User: How can a nanobody grip a surface where oily side chains, which favor burial, lie among charges that need water or a partner? The target is protein ImpC from Enterobacterales.

Target: MLRINVCFDASKKVPAKIQQALRAEIEKEILSNYERGVVSVGKGSSAEVSISGVDDDEKKVIMQKLEDIWQSDSWLP

Starting nanobody: EVQLVESGGGLVQPGRSLTLSCAASGFTYRITYGGWYRQAPGKQRELVAAILLTHTDYADSVKGRFTISRDNAKNSIYLQMNSLRPEDTALYYCAIEKGFLGVGEDGEEYDYWGQGTQVTVSS

Co-folded model of the target and the binder:
Amino acid sequence: MLRINVCFDASKKVPAKIQQALRAEIEKEILSNYERGVVSVGKGSSAEVSISGVDDDEKKVIMQKLEDIWQSDSWLP
Amino acid sequence: EVQLVESGGGLVQPGRSLTLSCAASGFTYRITYGGWYRQAPGKQRELVAAILLTHTDYADSVKGRFTISRDNAKNSIYLQMNSLRPEDTALYYCAIEKGFLGVGEDGEEYDYWGQGTQVTVSS
Repeated sequence: MLRINVCFDASKKVPAKIQQALRAEIEKEILSNYERGVVSVGKGSSAEVSISGVDDDEKKVIMQKLEDIWQSDSWLP
Repeated sequence: EVQLVESGGGLVQPGRSLTLSCAASGFTYRITYGGWYRQAPGKQRELVAAILLTHTDYADSVKGRFTISRDNAKNSIYLQMNSLRPEDTALYYCAIEKGFLGVGEDGEEYDYWGQGTQVTVSS
């Protein structure tokens, strides 16, 4: 089962609606390719991204997709 | 090679305005995070203004006087500084982040810094 955890740095004060929009975009663009997957988007003491439940080659593919989402502005509210 | 080049600093009288520019030459990504920092002699570096995605934040000492902006068509961030005071005197640096959330694989830092531009506010 694919798991993607995204943690914003709380000191950057990212609005909840941006966090919710990122979660929705990850679900649409990444999780839709997997039978089972979950994503969480939240905030904490430091920025963090973790990907589990897949092998290292697939982690690299998913990281590239996350970067592609990050570089676009179509998902921003 | 990515190089951040600040410009727009100088010597100005109190109450005047300056616009700082930071051009990220060689940066092939859209700027998602950009920040302006300053350091006065004998003081620690402090964040002045930041823009992340569509969100901006400011140090309390500059709120209402400074405005950060970004122009991704020019790979640049800007700091409009109005109503300048002697205590704004400092070396001003820009920084931008690369990668998703500025996080690199294996803990590598994915941020770039400029050399700084001096702002001096004096009568």

Reply: It has to match shape and charge together. Every structure and effect described here comes from computational prediction, with nothing measured. Numbering is sequential along each chain, without an antibody scheme. Each round is compared with the parent sequence, the best design so far, and only improvements are carried forward.

User: What does p.His55Glu + p.Leu101Val do?

Reply: His55 in the binder's CDR2 loop hydrogen-bonds to the target's Lys13 backbone and touches its Pro15, while CDR3 Leu101 meets target Phe8 and Trp70. Predicted binding is essentially unchanged, so the parent sequence stays. Glu55 loses the hydrogen bond but touches target Pro15 and Ile18, and Val101 keeps both aromatic partners and adds target Val6. Gains and losses may cancel.

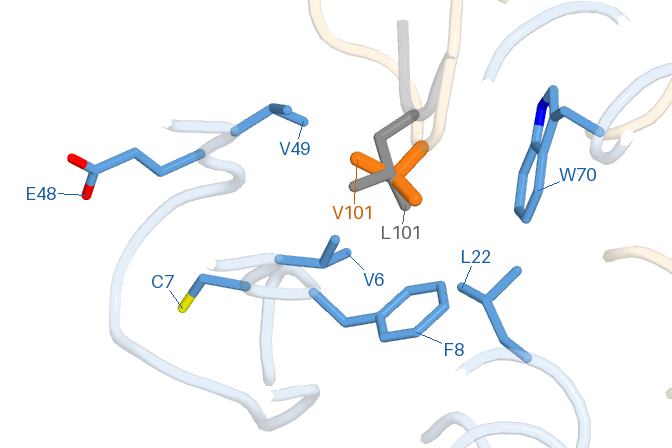
Substitution p.Leu101Val is shown with the old side chain gray, the new one orange, and target residues, including Val6, Phe8 and Trp70, blue. Each close-up shows one of several predicted models, with close polar atoms joined by dashes; some don't hold up in repeat predictions, and the text doesn't count them.

User: And p.Arg30Tyr + p.Thr32Met?

Reply: In CDR1, Arg30 hydrogen-bonds to target Gln71 and forms a salt bridge with target Asp73, while Thr32 hydrogen-bonds to target Trp70. Predicted affinity falls sharply. No reliable binding arrangement emerges, so the loss of those polar pairings is only a possible cause.

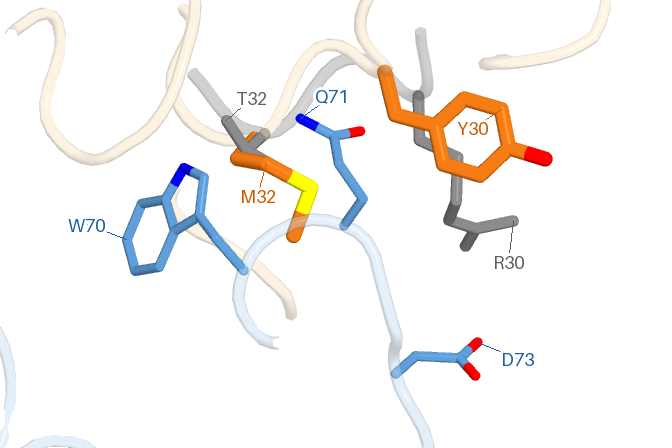
Substitutions p.Arg30Tyr + p.Thr32Met appear beside target Trp70, Gln71 and Asp73.

User: What about p.Thr56Ile?

Reply: Thr56 in CDR2 has no lasting contact with the target. The variant is a better predicted binder and becomes the parent sequence. Ile56 has no lasting contact either, so the contacts do not explain the gain.

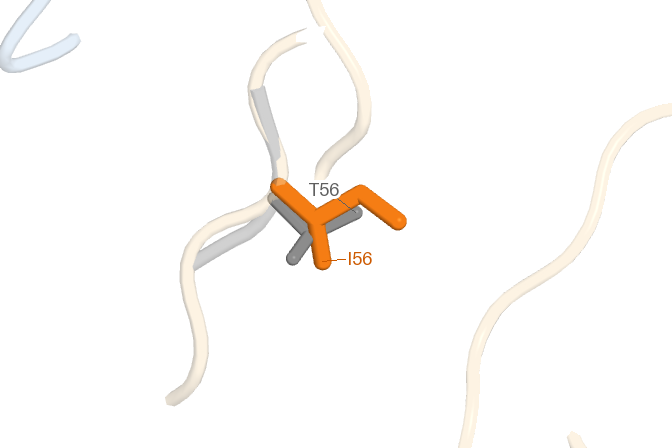
Substitution p.Thr56Ile has no target residue near enough to draw.

User: What happens with p.His55Leu?

Reply: The binder's His55 still bonds to the target's Lys13 backbone and rests against its Pro15. Predicted binding is reduced. Leucine touches target Val14 and Pro15, but its side chain cannot hydrogen-bond, and binder Leu52 loses target Val14. The new nonpolar contact apparently fails to repay those losses here.

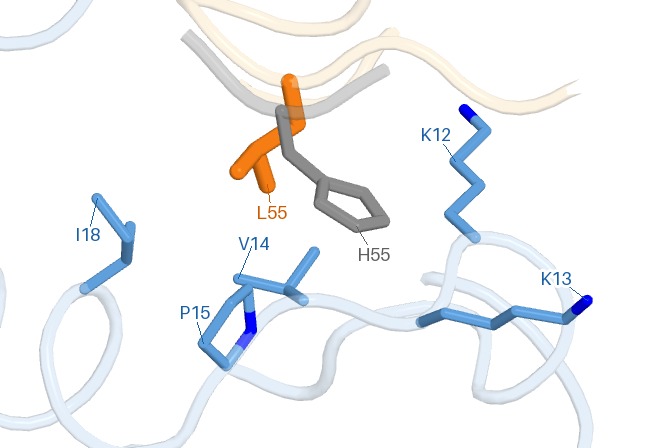
Substitution p.His55Leu is drawn with target Lys13, Val14 and Pro15.

User: How does p.Glu105Phe + p.Asp111Leu fare?

Reply: Neither CDR3 acid touches the target consistently. The pair is predicted to stabilize the complex, and both are kept. Phe105 lies against target Lys60 and Met63, and binder Phe100 also gains that methionine, although binder Arg30 loses its salt bridge. Leu111 finds no partner. A ring plausibly suits methionine and the hydrocarbon stem of lysine, but neither substitution is isolated.

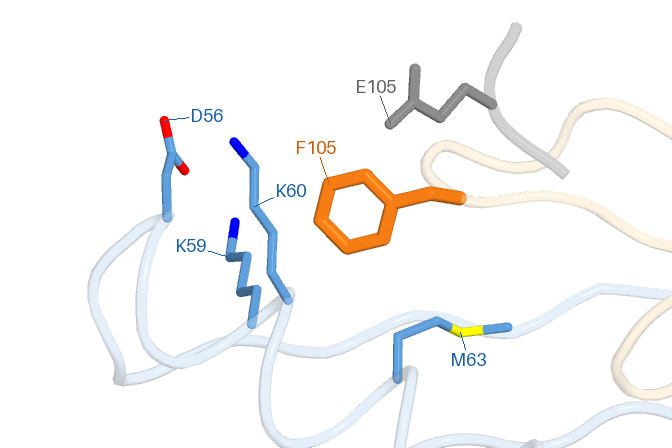
Substitution p.Glu105Phe appears with target Lys59, Lys60 and Met63.

User: And p.Arg30Ser + p.His55Leu?

Reply: Binder Arg30 leans on target Gln71 and bonds to it through the backbone, while His55 retains target Lys13 and Pro15. This is a much poorer predicted binder. Ser30 keeps only the backbone bond, and Leu55 trades its hydrogen bond for contact across target Val14, Pro15 and Ile18. The drop exceeds that of Leu55 alone in the earlier background, suggesting that arginine's long side chain matters.

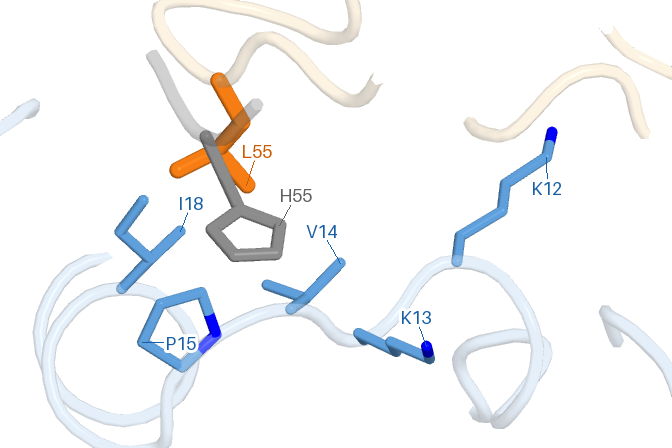
Substitution p.His55Leu is shown near target Val14, Pro15 and Ile18.

User: What about p.His55Leu + p.Glu109Lys?

Reply: His55 has the same partners, and CDR3 Glu109 has no regular one. Predicted affinity rises, and both substitutions enter the parent sequence. Leu55 covers target Val14, Pro15 and Ile18, while Lys109 hydrogen-bonds to the target's Ala47 backbone. Binder Val103 gains target Glu48 and Val49, and binder Arg30 regains its salt bridge. Since Leu55 alone was unfavorable earlier, lysine may supply the benefit by securing CDR3, though it is not tested alone.

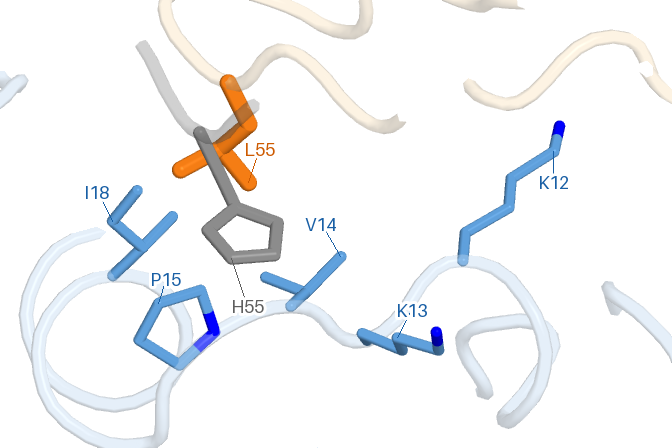
Substitution p.His55Leu sits beside target Lys13, Val14, Pro15 and Ile18.

User: What comes of p.Leu55His + p.Phe105Glu?

Reply: Leu55 covers that nonpolar patch, and Phe105 now meets target Lys59, Lys60 and Met63. The double reversion is expected to be a weaker binder. His55 recovers its hydrogen bond, but Glu105 only grazes target Val49, Ile51 and Lys59. Lost aromatic packing is a reasonable explanation, though the two effects cannot be separated.

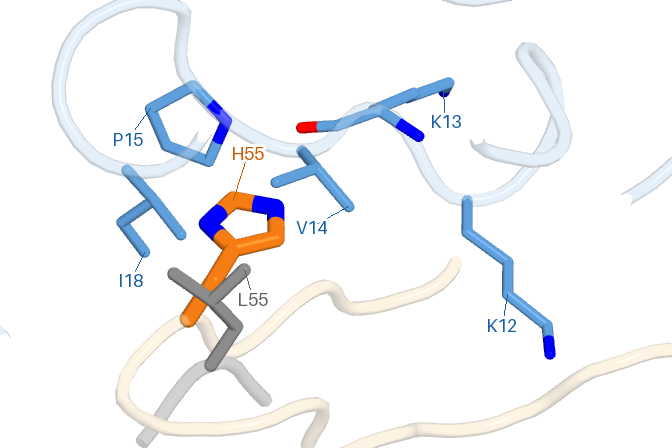
Substitution p.Leu55His appears with target Lys13, Val14 and Pro15.

User: And p.Leu53Ile + p.Glu97Tyr?

Reply: CDR2 Leu53 rests against target Trp70 and Trp75, and CDR3 Glu97 forms a salt bridge with target Lys12. Predicted binding is greatly reduced, and the nanobody cannot be placed with confidence. Tyrosine lacks the charge to complement lysine, which may matter more than the reshaping of leucine.

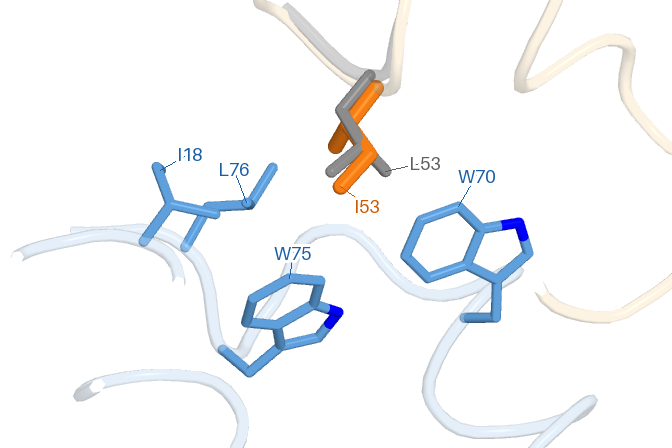
Substitution p.Leu53Ile is drawn with target Trp70, Trp75 and Leu76.

User: How about p.Thr32Glu + p.Leu53Ile?

Reply: Binder Thr32 touches and hydrogen-bonds to target Trp70, and Leu53 meets both target tryptophans. Predicted affinity falls. Glu32 still touches the tryptophan but loses the bond, while Ile53 keeps its partners and adds target Leu76. A charge may be harder to accommodate here than a small hydroxyl. The milder loss also hints that Tyr97 contributed to the previous round's drop.

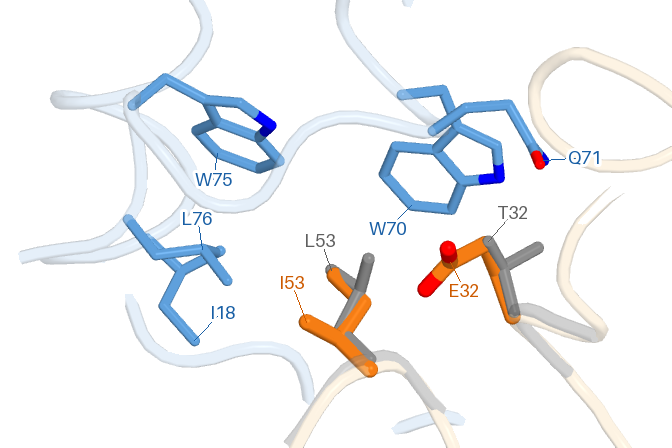
Substitutions p.Thr32Glu + p.Leu53Ile appear near target Trp70, Trp75 and Leu76.

User: What does p.Tyr33Ala + p.Glu97Asp do?

Reply: Both binder residues engage target Lys12, CDR1 Tyr33 by packing and Glu97 by charge. The pair is predicted to destabilize the complex severely. Neither replacement holds a target contact. Aspartate keeps the charge but is one carbon shorter, so reach may matter, as may the missing ring.

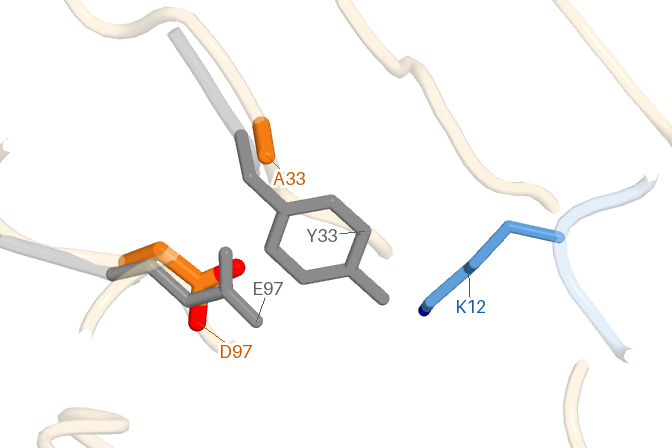
Substitutions p.Tyr33Ala + p.Glu97Asp are shown with target Lys12.

User: And p.Tyr29Val + p.Phe100Ile?

Reply: CDR1 Tyr29 touches target Gln71. CDR3 Phe100 sits among target Val6, Leu22, Val49, Met63, Leu66, Glu67 and Trp70. The result is a far poorer predicted binder. Val29 keeps its partner, but Ile100 loses target Val6, Leu22 and Leu66, probably leaving this largely hydrophobic pocket underfilled.

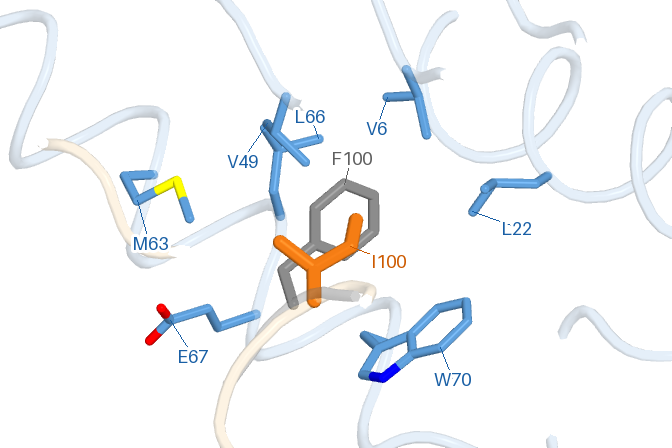
Substitution p.Phe100Ile is drawn with target Val6, Leu22, Leu66 and Trp70.

User: What about p.Val103Tyr?

Reply: Val103 in CDR3 lies along target Ala47, Glu48 and Val49. Predicted binding is reduced. Tyrosine hydrogen-bonds to the target's Ala47 backbone but loses its Glu48, and the binder's Glu97 salt bridge disappears along with some CDR3 packing. The bulky ring may shift the loop, costing more than one new bond returns.

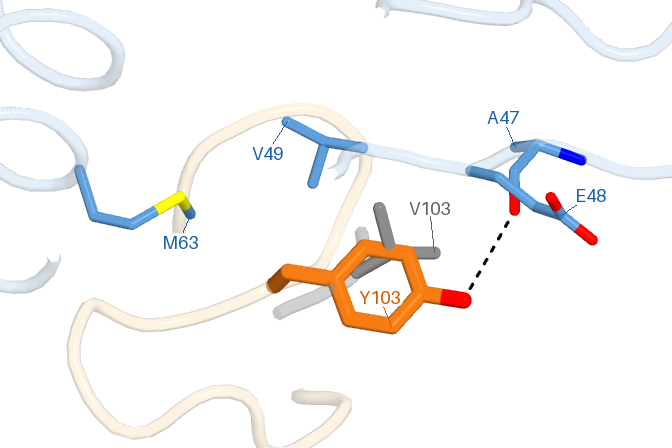
Substitution p.Val103Tyr appears beside target Ala47, Glu48 and Val49.

User: How does p.Asp57Trp + p.Lys109His fare?

Reply: CDR2 Asp57 forms a salt bridge with target Lys13, and Lys109 bonds to the target's Ala47 backbone. Predicted affinity falls steeply. Neither new ring makes a lasting contact. Tryptophan lacks the charge and histidine probably lacks the reach, so either loss could contribute.

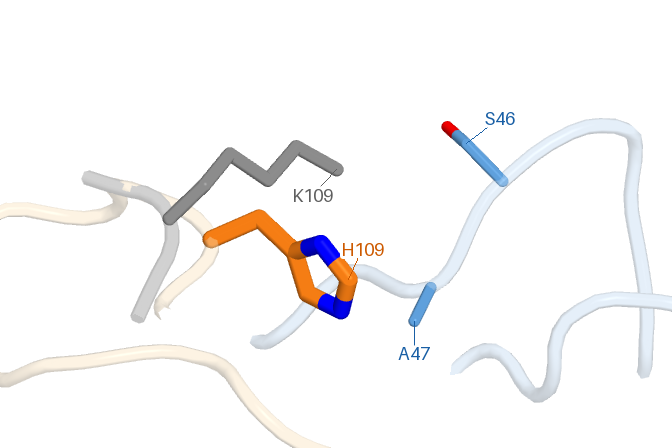
Substitution p.Lys109His is shown with target Ser46 and Ala47.

User: And p.Tyr33Phe + p.Gly99Asp?

Reply: Binder Tyr33 leans on target Lys12, while CDR3 Gly99 just brushes target Glu67 and Trp70. This variant is expected to be a much weaker binder. Phe33 preserves the lysine contact, but Asp99 puts a negative charge near target Glu67. Repulsion is a likely cause, although the lost tyrosine hydroxyl or glycine flexibility could also count.

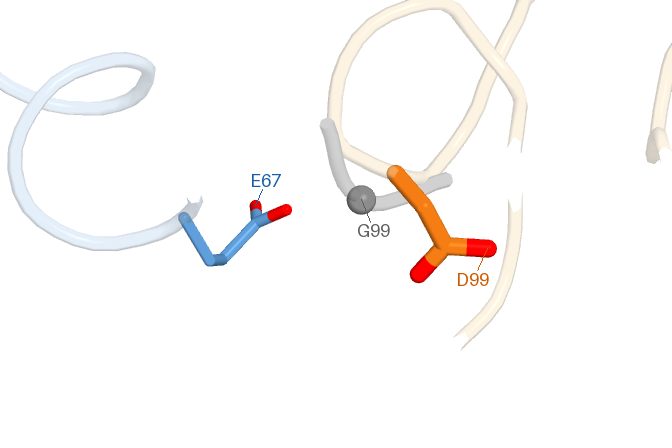
Substitution p.Gly99Asp appears next to target Glu67.

User: What happens with p.Thr54Arg + p.Phe100Pro?

Reply: CDR2 Thr54 scarcely reaches target Leu76, and Phe100 fills the pocket. Predicted binding is greatly reduced. Arg54 rests against that leucine, but Pro100 retains only target Leu66, Glu67 and Trp70. Proline presumably leaves much of the pocket empty and may also constrain the loop.

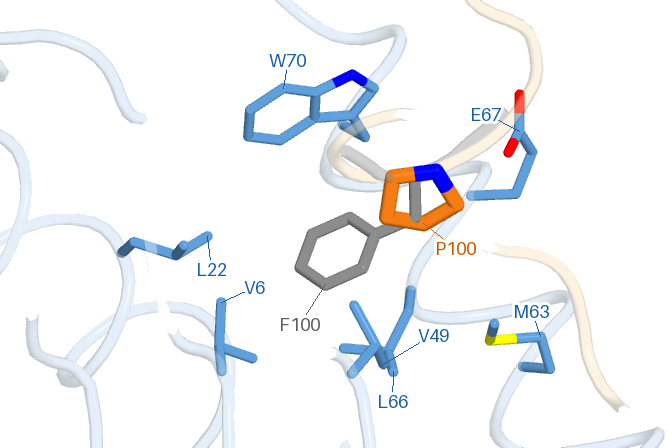
Substitution p.Phe100Pro is drawn with target Val49, Met63, Leu66 and Trp70.

User: What about p.Leu52Arg + p.Val103Ile?

Reply: CDR2 Leu52 touches target Lys12 and Trp70, and Val103 lines target Ala47 through Val49. Together the substitutions are predicted to destabilize the complex markedly. Arg52 bonds to the target's Lys12 backbone but leaves its Trp70. Ile103 keeps its partners, while binder Phe105 loses target Lys59 and Lys60. A positive charge beside lysine may be a poor exchange for leucine's packing, though isoleucine could also nudge CDR3.

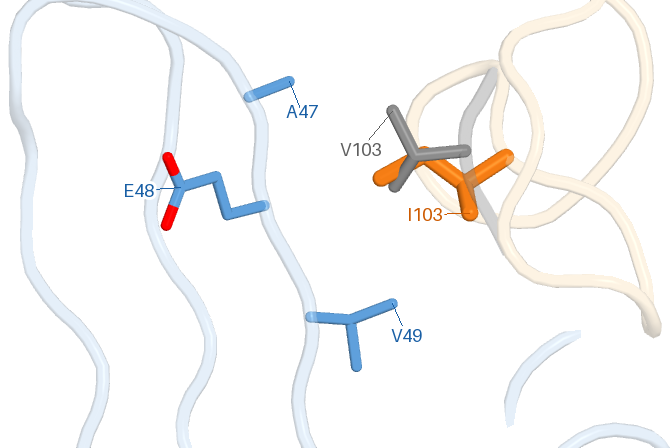
Substitution p.Val103Ile sits alongside target Ala47, Glu48 and Val49.

User: And p.Phe100Gly?

Reply: Binder Phe100 spans the pocket from target Val6 and Leu22 to Trp70. Predicted affinity falls dramatically, and no dependable binding arrangement remains. This lone substitution isolates the position, supporting the inference that its ring anchors CDR3.

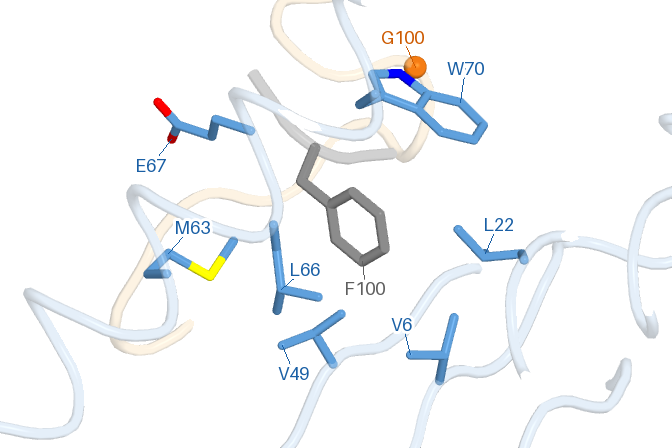
Substitution p.Phe100Gly is overlaid on the parent sequence's pose, with target Val6, Leu22, Leu66 and Trp70.

User: What does p.Tyr29Phe + p.Glu97Ile do?

Reply: Binder Tyr29 touches target Gln71, and Glu97 pairs with target Lys12. The variant is a far poorer predicted binder, with a placement too uncertain to assign contacts. Every round replacing Glu97 shows a large loss, which points to its salt bridge, although each includes another substitution.

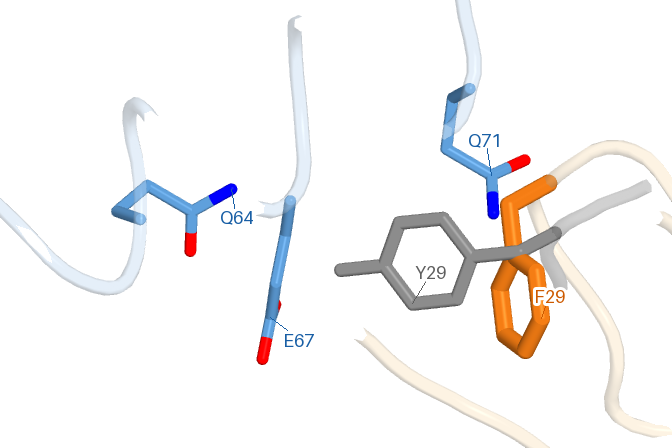
Substitution p.Tyr29Phe appears with target Gln64, Glu67 and Gln71.

User: Which design is best overall?

Reply: The one carrying p.His55Leu + p.Thr56Ile + p.Glu105Phe + p.Glu109Lys + p.Asp111Leu. It is a far better predicted binder than the start, with a confidently modelled interface.

Final sequence: EVQLVESGGGLVQPGRSLTLSCAASGFTYRITYGGWYRQAPGKQRELVAAILLTLIDYADSVKGRFTISRDNAKNSIYLQMNSLRPEDTALYYCAIEKGFLGVGFDGEKYLYWGQGTQVTVSS

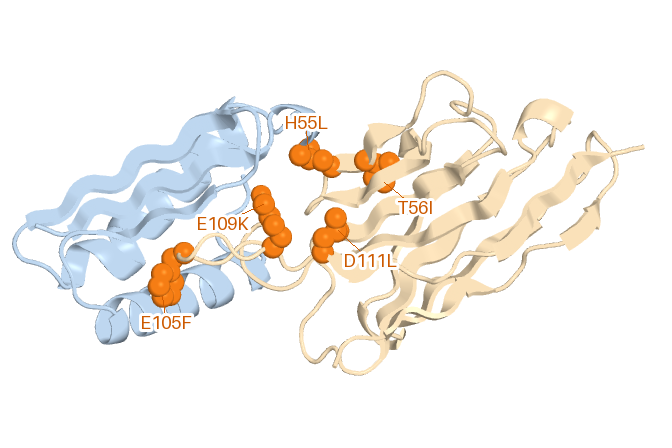
The whole final complex shows the target in pale blue and the binder in pale orange, with side chains that differ from the start as orange spheres.

User: What does this target want from a binder?

Reply: The predictions favor a hydrophobic center with well-matched polar partners around it. Binder Phe100 fills the pocket, while Leu52, Leu53, Leu101 and the small hydroxyl-bearing Thr32 surround target Trp70. Binder Glu97, Asp57 and Arg30 complement target Lys12, Lys13 and Asp73, respectively. Also favored in the binder are an aromatic ring at 105 and a long hydrogen-bond donor at 109, although much of this evidence comes from paired substitutions, and isoleucine at 56, for reasons the contacts leave open.

The predictions argue against shrinking binder Phe100, putting a bulky ring at 103, shortening or neutralizing the salt-bridging side chains, and introducing charge at 32, 52 or 99, especially an acid beside target Glu67.